Engineer: The target is chromosome partitioning protein ParB.

Target sequence: MKRKFCSLVLFVVAFSASADISGRIVRVLDGDTVEILEPGDRLTRVRLAGIDAPEKSQPFGQRSRQELSSMVAQRPVTVTGSETDRYGRLLGTLWLGMTDMNAEQIRKGLAWAYRYHGKPVRPDYAVLEAEARSQSAGLWSEPGQTEPWRWRSLHQNEQKTDKN

Starting minibinder sequence: MPPKVDLSPPAEALLVLYLGMRPGPPAPPEEQARFLARNYGSLYDPRGAARRERRLRVARELAAEGDPDAAEFLRFLDEVQ

Predicted starting complex, target first:
Amino acid sequence: MKRKFCSLVLFVVAFSASADISGRIVRVLDGDTVEILEPGDRLTRVRLAGIDAPEKSQPFGQRSRQELSSMVAQRPVTVTGSETDRYGRLLGTLWLGMTDMNAEQIRKGLAWAYRYHGKPVRPDYAVLEAEARSQSAGLWSEPGQTEPWRWRSLHQNEQKTDKN
Amino acid sequence: MPPKVDLSPPAEALLVLYLGMRPGPPAPPEEQARFLARNYGSLYDPRGAARRERRLRVARELAAEGDPDAAEFLRFLDEVQ
């Protein structure tokens, strides 16, 4: 009951939530957002659940996107998860075969483990983040990184030209 | 006998990492039990001890902060050891 209490409309979607989505990656928008093309030519925008990558305009943001793209672009994937975020994106785990690509972004230091009210929504990703930090991977090879949620807060008055 | 494995997906994911494996799709309880039985020796492999301790320390911190999945994982780990 800690989830955002959306309208009653969302409860109907939850009853059909067992189906995975399969498709091919056709765009990588940033380090935690992709588009997949499903059979029947349906495009679905997927937000990688449990992680928070640097924003497009933020330091390391292009690197995070490029690394994800090099791993998944144009490849067949499976997405698990049935929740939709407030922007209409499917919130899910991106699987390349048996590999959790959300976890790979964390492991390579290309994203933070996502936290809600200071608590990671995926405790395994928080473990992986701690390891990436200890190994100076990616983001953690340089001091002074700003978390994406702080970056968004600091730049909200200036950022209406950023079309992520 | 293999330990009972009936972990929520997030707690299972912590166990998988603790055993030295990469995260994978969640599995039914009987597959979890077979996986644990096959990999039970990893709990005692001295080559992974430092990694296991680092991962355990983070899980304990999460549990101390109120994470129920970390707490579930730690209770399970206490029962099997």

Analyst: All structures and binding effects discussed here are computed predictions rather than measurements.

Engineer: The first trial pairs L17E, in the binder's helix 1, with L62I, in helix 3. How does it fare?

Analyst: It underperforms the starting design in silico by a wide margin. Leu17 originally rests against the target's Asp124, Val127 and Leu128, and Leu62 against its Pro120, Pro123 and Ala126, but the variant has no reliable placement. Glutamate would bring a negative charge beside an aspartate and hydrophobic side chains, while isoleucine branches closer to the backbone than leucine. Either could be responsible, and the starting design remains the current lead.

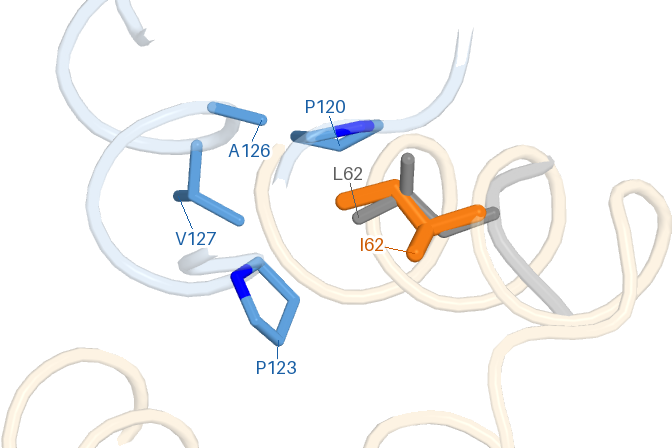
L62I, overlaid on the earlier design's pose, with the old side chain in gray, the new one in orange, and target residues Pro120, Pro123, Ala126 and Val127 in blue. Here and below, any dashes link polar atoms that lie close in one sampled model; a bond that most other predictions lack is treated as absent in the text.

Engineer: What about R22A, in a loop of the binder?

Analyst: The calculation strongly disfavors it. Arg22 forms a salt bridge with the target's Glu104, and with alanine the model finds no convincing bound arrangement. A methyl group has neither the charge nor the reach for that pairing, which probably helps anchor the loop.

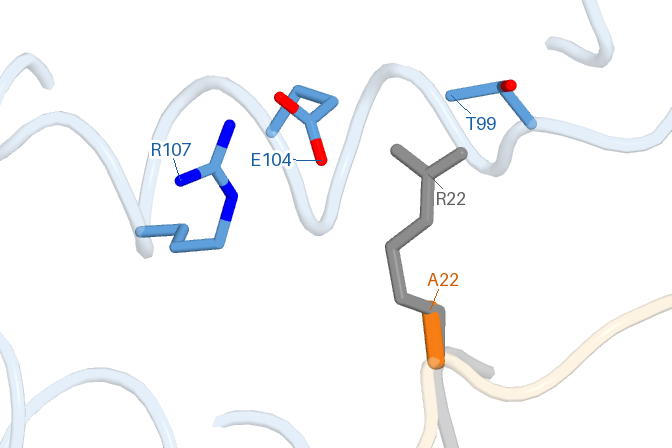
R22A beside target residues Thr99, Glu104 and Arg107.

Engineer: How do R51H and R55F do together in helix 3?

Analyst: By the model, that variant is far less likely to bind. The binder's Arg51 only grazes target Glu131, whereas Arg55 makes a salt bridge to it and lies against target Val127. After the substitutions, the binder's position is uncertain. Losing positive charge near the glutamate is a plausible cause, though the two effects cannot be separated.

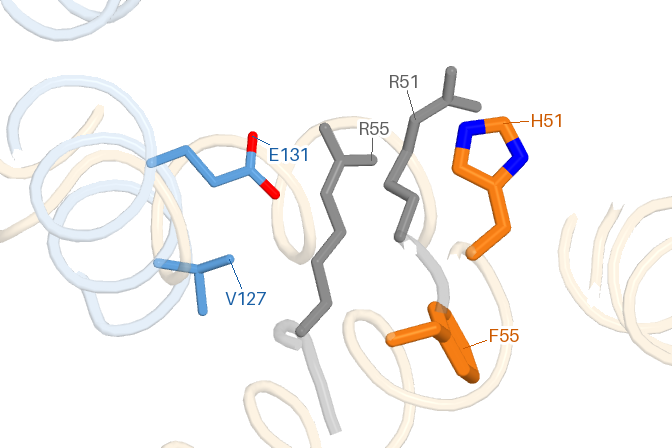
R55F and R51H, overlaid on the earlier design's pose, with target Val127 and Glu131.

Engineer: And Q81L, at the binder's C-terminus?

Analyst: It outperforms the starting design in silico and becomes the current lead. Neither the polar glutamine nor the hydrophobic leucine keeps a persistent contact with the target. The binder settles into a shifted pose, but the contacts do not explain the gain.

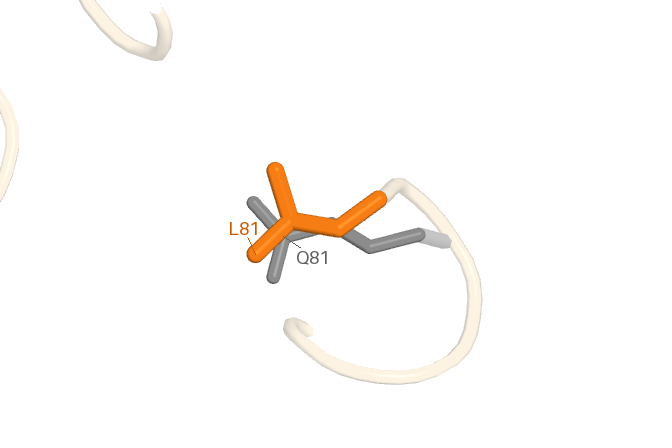
Q81L, with no target residue near enough to be drawn.

Engineer: With Leu81 carried forward, what does the loop substitution P26A do?

Analyst: It is heavily disfavored by the calculation. Pro26 brushes the target's Trp95, while alanine has no lasting contact. The pose also moves: binder Leu14 loses target Val127, and binder Arg54 loses its salt bridge to target Glu131, although Arg55 gains packing against that glutamate. Proline restricts the backbone, so it may hold the loop in a shape that supports contacts elsewhere. Pro26 stays.

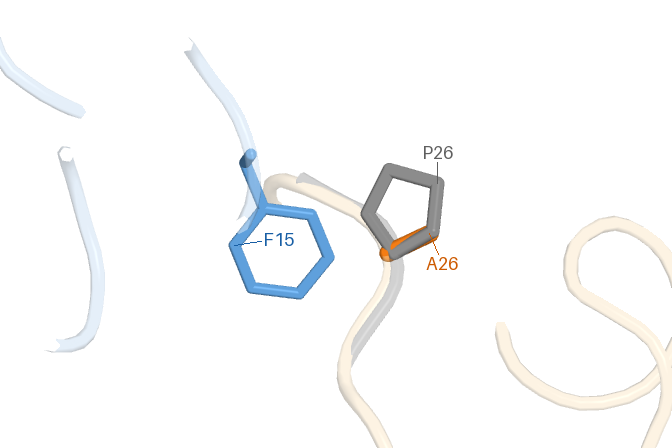
P26A, with the old binder overlaid on the new pose and the target's Phe15 drawn.

Engineer: Next is L17I, in helix 1. What is the result?

Analyst: The design becomes much less likely to bind, by the model. Leucine fits against the target's Asp124, Val127 and Leu128, whereas the isoleucine variant cannot be placed with confidence. These side chains have the same size and similar hydrophobicity, which suggests that shape matters here. Isoleucine's branch next to the backbone may suit both the helix and the target surface less well.

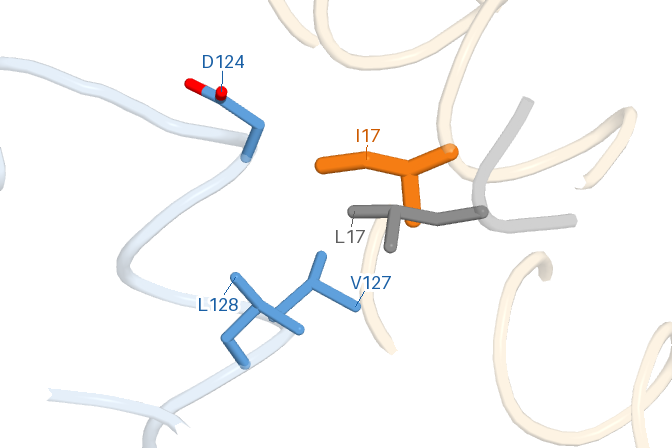
L17I, overlaid on the earlier design's pose, with target Asp124, Val127 and Leu128.

Engineer: What happens with P25L in the loop and R54D in helix 3?

Analyst: The pair greatly underperforms the current lead in silico. Pro25 sits against the target's Trp95 and Met98, and Arg54 pairs with its Glu131. No dependable pose emerges for the variant. Leucine gives up a rigid ring that often packs well on tryptophan, and aspartate could turn attraction to the glutamate into repulsion. This trial does not show which matters more.

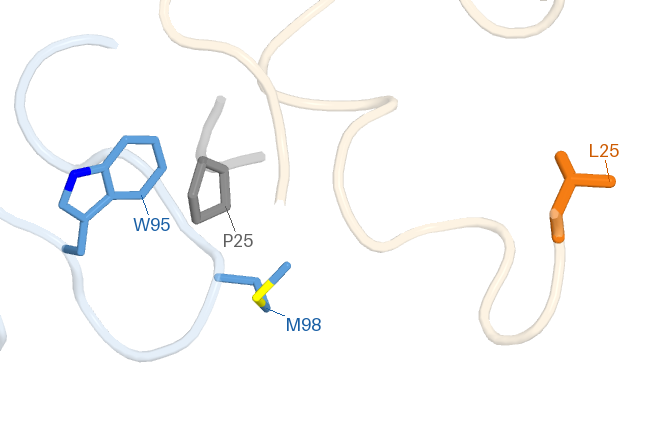
P25L, overlaid on the earlier design's pose, with target Trp95 and Met98.

Engineer: How does R22W compare, back in the binder's loop?

Analyst: It is strongly disfavored by the calculation. Arg22 bridges to target Glu104 while lying near the like-charged target Arg107. Tryptophan would remove that possible repulsion, but also the salt bridge, and the predicted complex becomes unreliable. Since both a small and a large neutral residue fare poorly, the charge pairing is probably what counts.

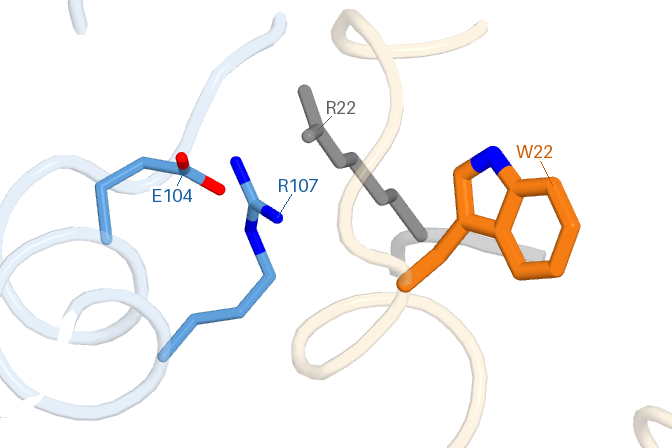
R22W, overlaid on the earlier design's pose, with target Glu104 and Arg107.

Engineer: What comes of E12Q, in helix 1?

Analyst: The calculation favors it, so Gln12 joins Leu81 in the current lead. The substitution removes a negative charge while keeping nearly the same shape. Neither residue consistently touches the target, so direct contacts offer no explanation. A less negative binder might suit a site containing several acidic residues, but that is only an inference.

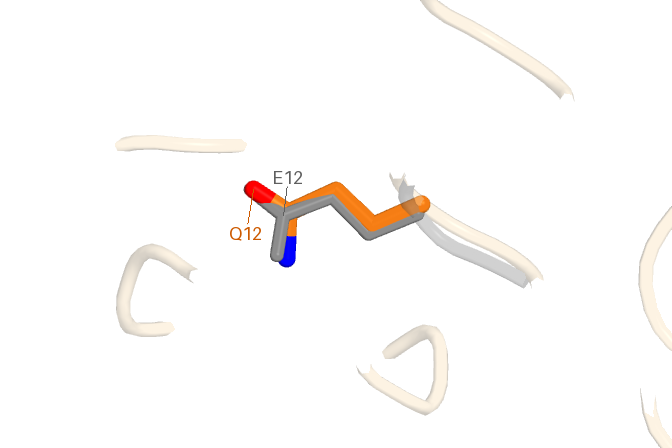
E12Q, with no target residue close enough to appear.

Engineer: And R55K, in helix 3?

Analyst: It performs about level with the current lead in silico and is not carried forward. Arginine lies against target Val127 and forms a salt bridge with target Glu131. Lysine packs against both, without the bridge. That particular bridge therefore seems dispensable, at least when a long, positively charged side chain remains.

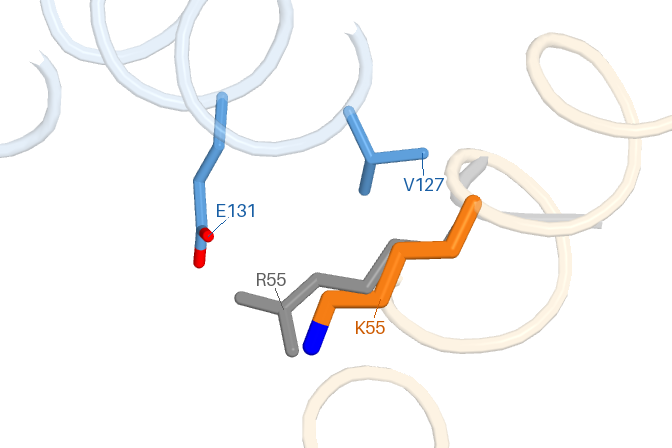
R55K beside target Val127 and Glu131.

Engineer: The next trial combines L15F in helix 1 with E65D in helix 3. What does the model say?

Analyst: It rates this design more likely to bind, and both substitutions enter the current lead. Binder position 15 has no stable target contact as either leucine or phenylalanine. At position 65, the shorter aspartate keeps glutamate's charge and the backbone hydrogen bond with target Lys119. These unchanged contacts leave the gain unexplained, and neither substitution can take the credit alone.

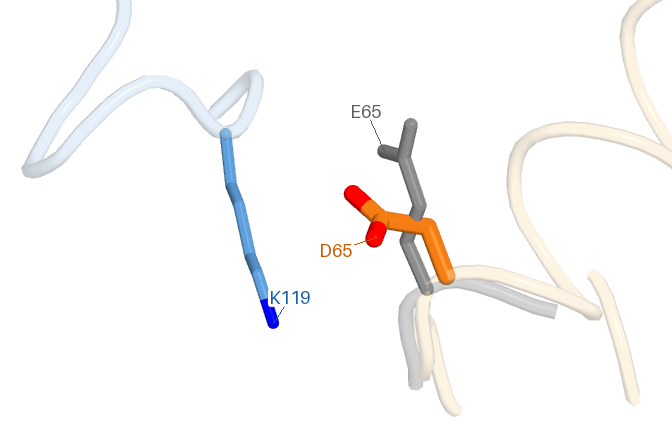
E65D beside target Lys119.

Engineer: How does L62F do in helix 3?

Analyst: In silico, it underperforms severely. Leu62 nestles against the target's Pro120, Pro123 and Ala126, and with phenylalanine the binder has no well-defined placement. The larger, rigid ring may not fit among these compact residues. The earlier isoleucine result is consistent with a preference for leucine's shape, although L17E accompanies it.

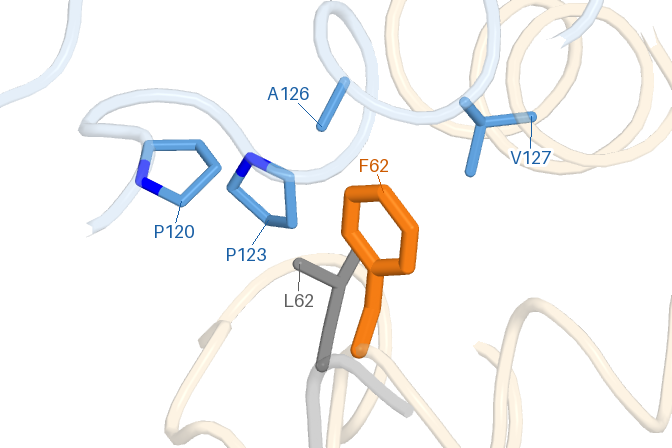
L62F, overlaid on the earlier design's pose, with target Pro120, Pro123, Ala126 and Val127.

Engineer: What about L14N, in helix 1?

Analyst: Binding becomes far less likely, by the model. Leu14 covers the target's Pro123, Asp124 and Val127, while the asparagine variant yields no trustworthy pose. A polar amide would replace hydrophobic packing and might be shielded from water without finding hydrogen-bond partners. Leu14 stays.

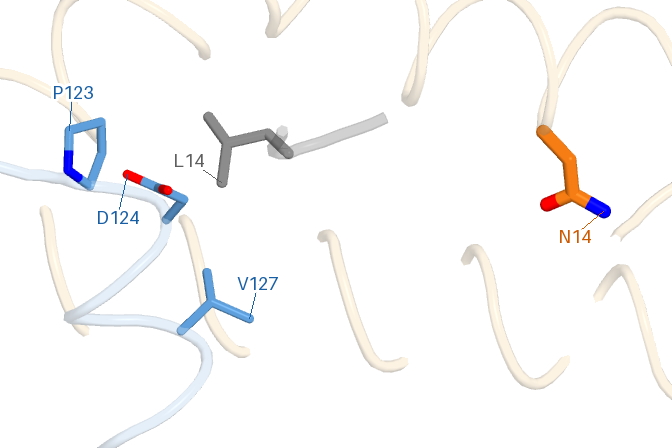
L14N, overlaid on the earlier design's pose, with target Pro123, Asp124 and Val127.

Engineer: How do R54E and R55K fare as a pair in helix 3?

Analyst: They are sharply disfavored by the calculation. In the current lead, Arg54 makes the salt bridge to target Glu131, while Arg55 leans on target Val127 near the like-charged target Arg107. The model cannot settle on a pose for the variant. Because R55K alone changes little in an earlier lead, the charge reversal at position 54 is the likelier cause. That fits the trial containing R54D, although neither acidic residue is tried alone.

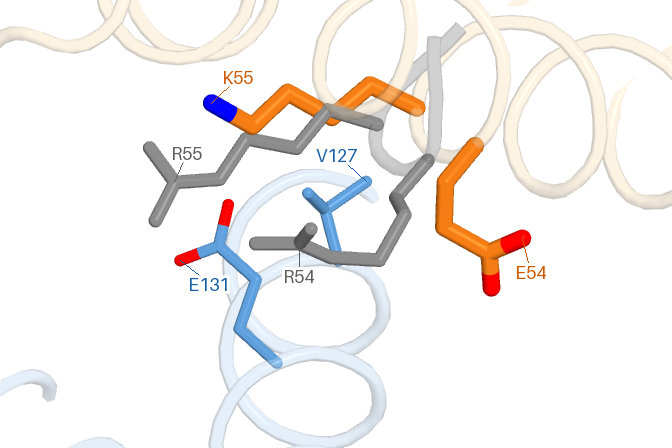
R55K and R54E beside target Val127 and Glu131.

Engineer: What does L17A do in helix 1?

Analyst: It underperforms the current lead in silico by a large margin. Leucine spans the target's Asp124, Val127 and Leu128, but alanine reaches only Val127. The pose shifts, and the binder's Pro10, Leu14 and Leu62 lose contact with the target's Pro123, Val127 and Ala126, respectively. Together with L17I, this suggests that both leucine's bulk and its shape help seat the binder.

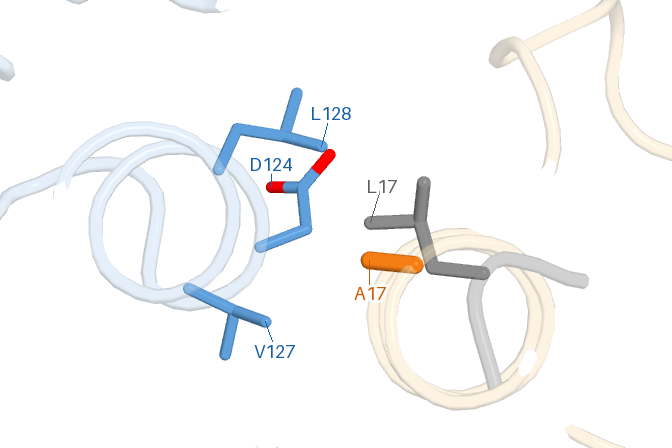
L17A beside target Asp124, Val127 and Leu128.

Engineer: Which design is best overall?

Analyst: The one carrying E12Q, L15F, E65D and Q81L. The calculation strongly favors it over the starting design, and its interface is predicted with confidence.

Final sequence: MPPKVDLSPPAQALFVLYLGMRPGPPAPPEEQARFLARNYGSLYDPRGAARRERRLRVARELAADGDPDAAEFLRFLDEVL

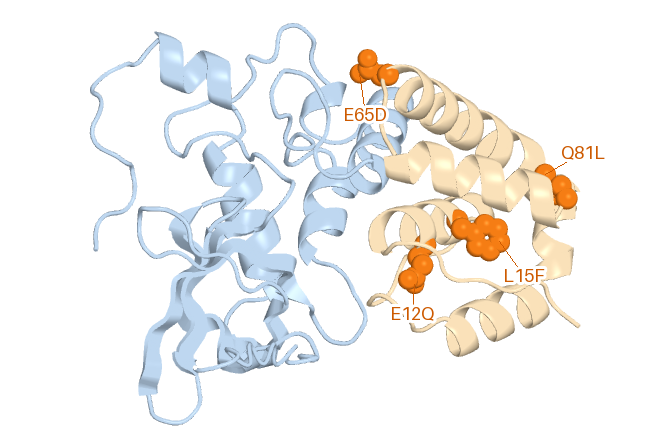
The whole final complex, with the target in pale blue, the binder in pale orange, and side chains that differ from the start as orange spheres.

Engineer: So what does this target want from a binder?

Analyst: The predictions favor closely fitted hydrophobic packing along the target's surface from Pro120 to Ala130. Leucines at binder positions 14, 17 and 62 carry it, with further contacts from the binder's Pro10, Ala13, Val58 and Asp67. Around that patch, they favor arginine at position 22 for target Glu104 and, less directly established, at position 54 for target Glu131. Position 55 accepts arginine or lysine, and position 65 keeps its backbone hydrogen bond with target Lys119 as either glutamate or aspartate. In the binder's loop, Pro25 meets target Trp95 and Met98, and Pro26 may hold the shape.

The predictions argue against shrinking or rebranching Leu17, making Leu14 polar, enlarging Leu62, neutralizing Arg22 or giving up Pro26. Paired substitutions also caution against acidic residues at positions 17 and 54. The predicted gains come from substitutions that lie outside the direct contacts or preserve them, so the model favors keeping the central side chains and exploring around them.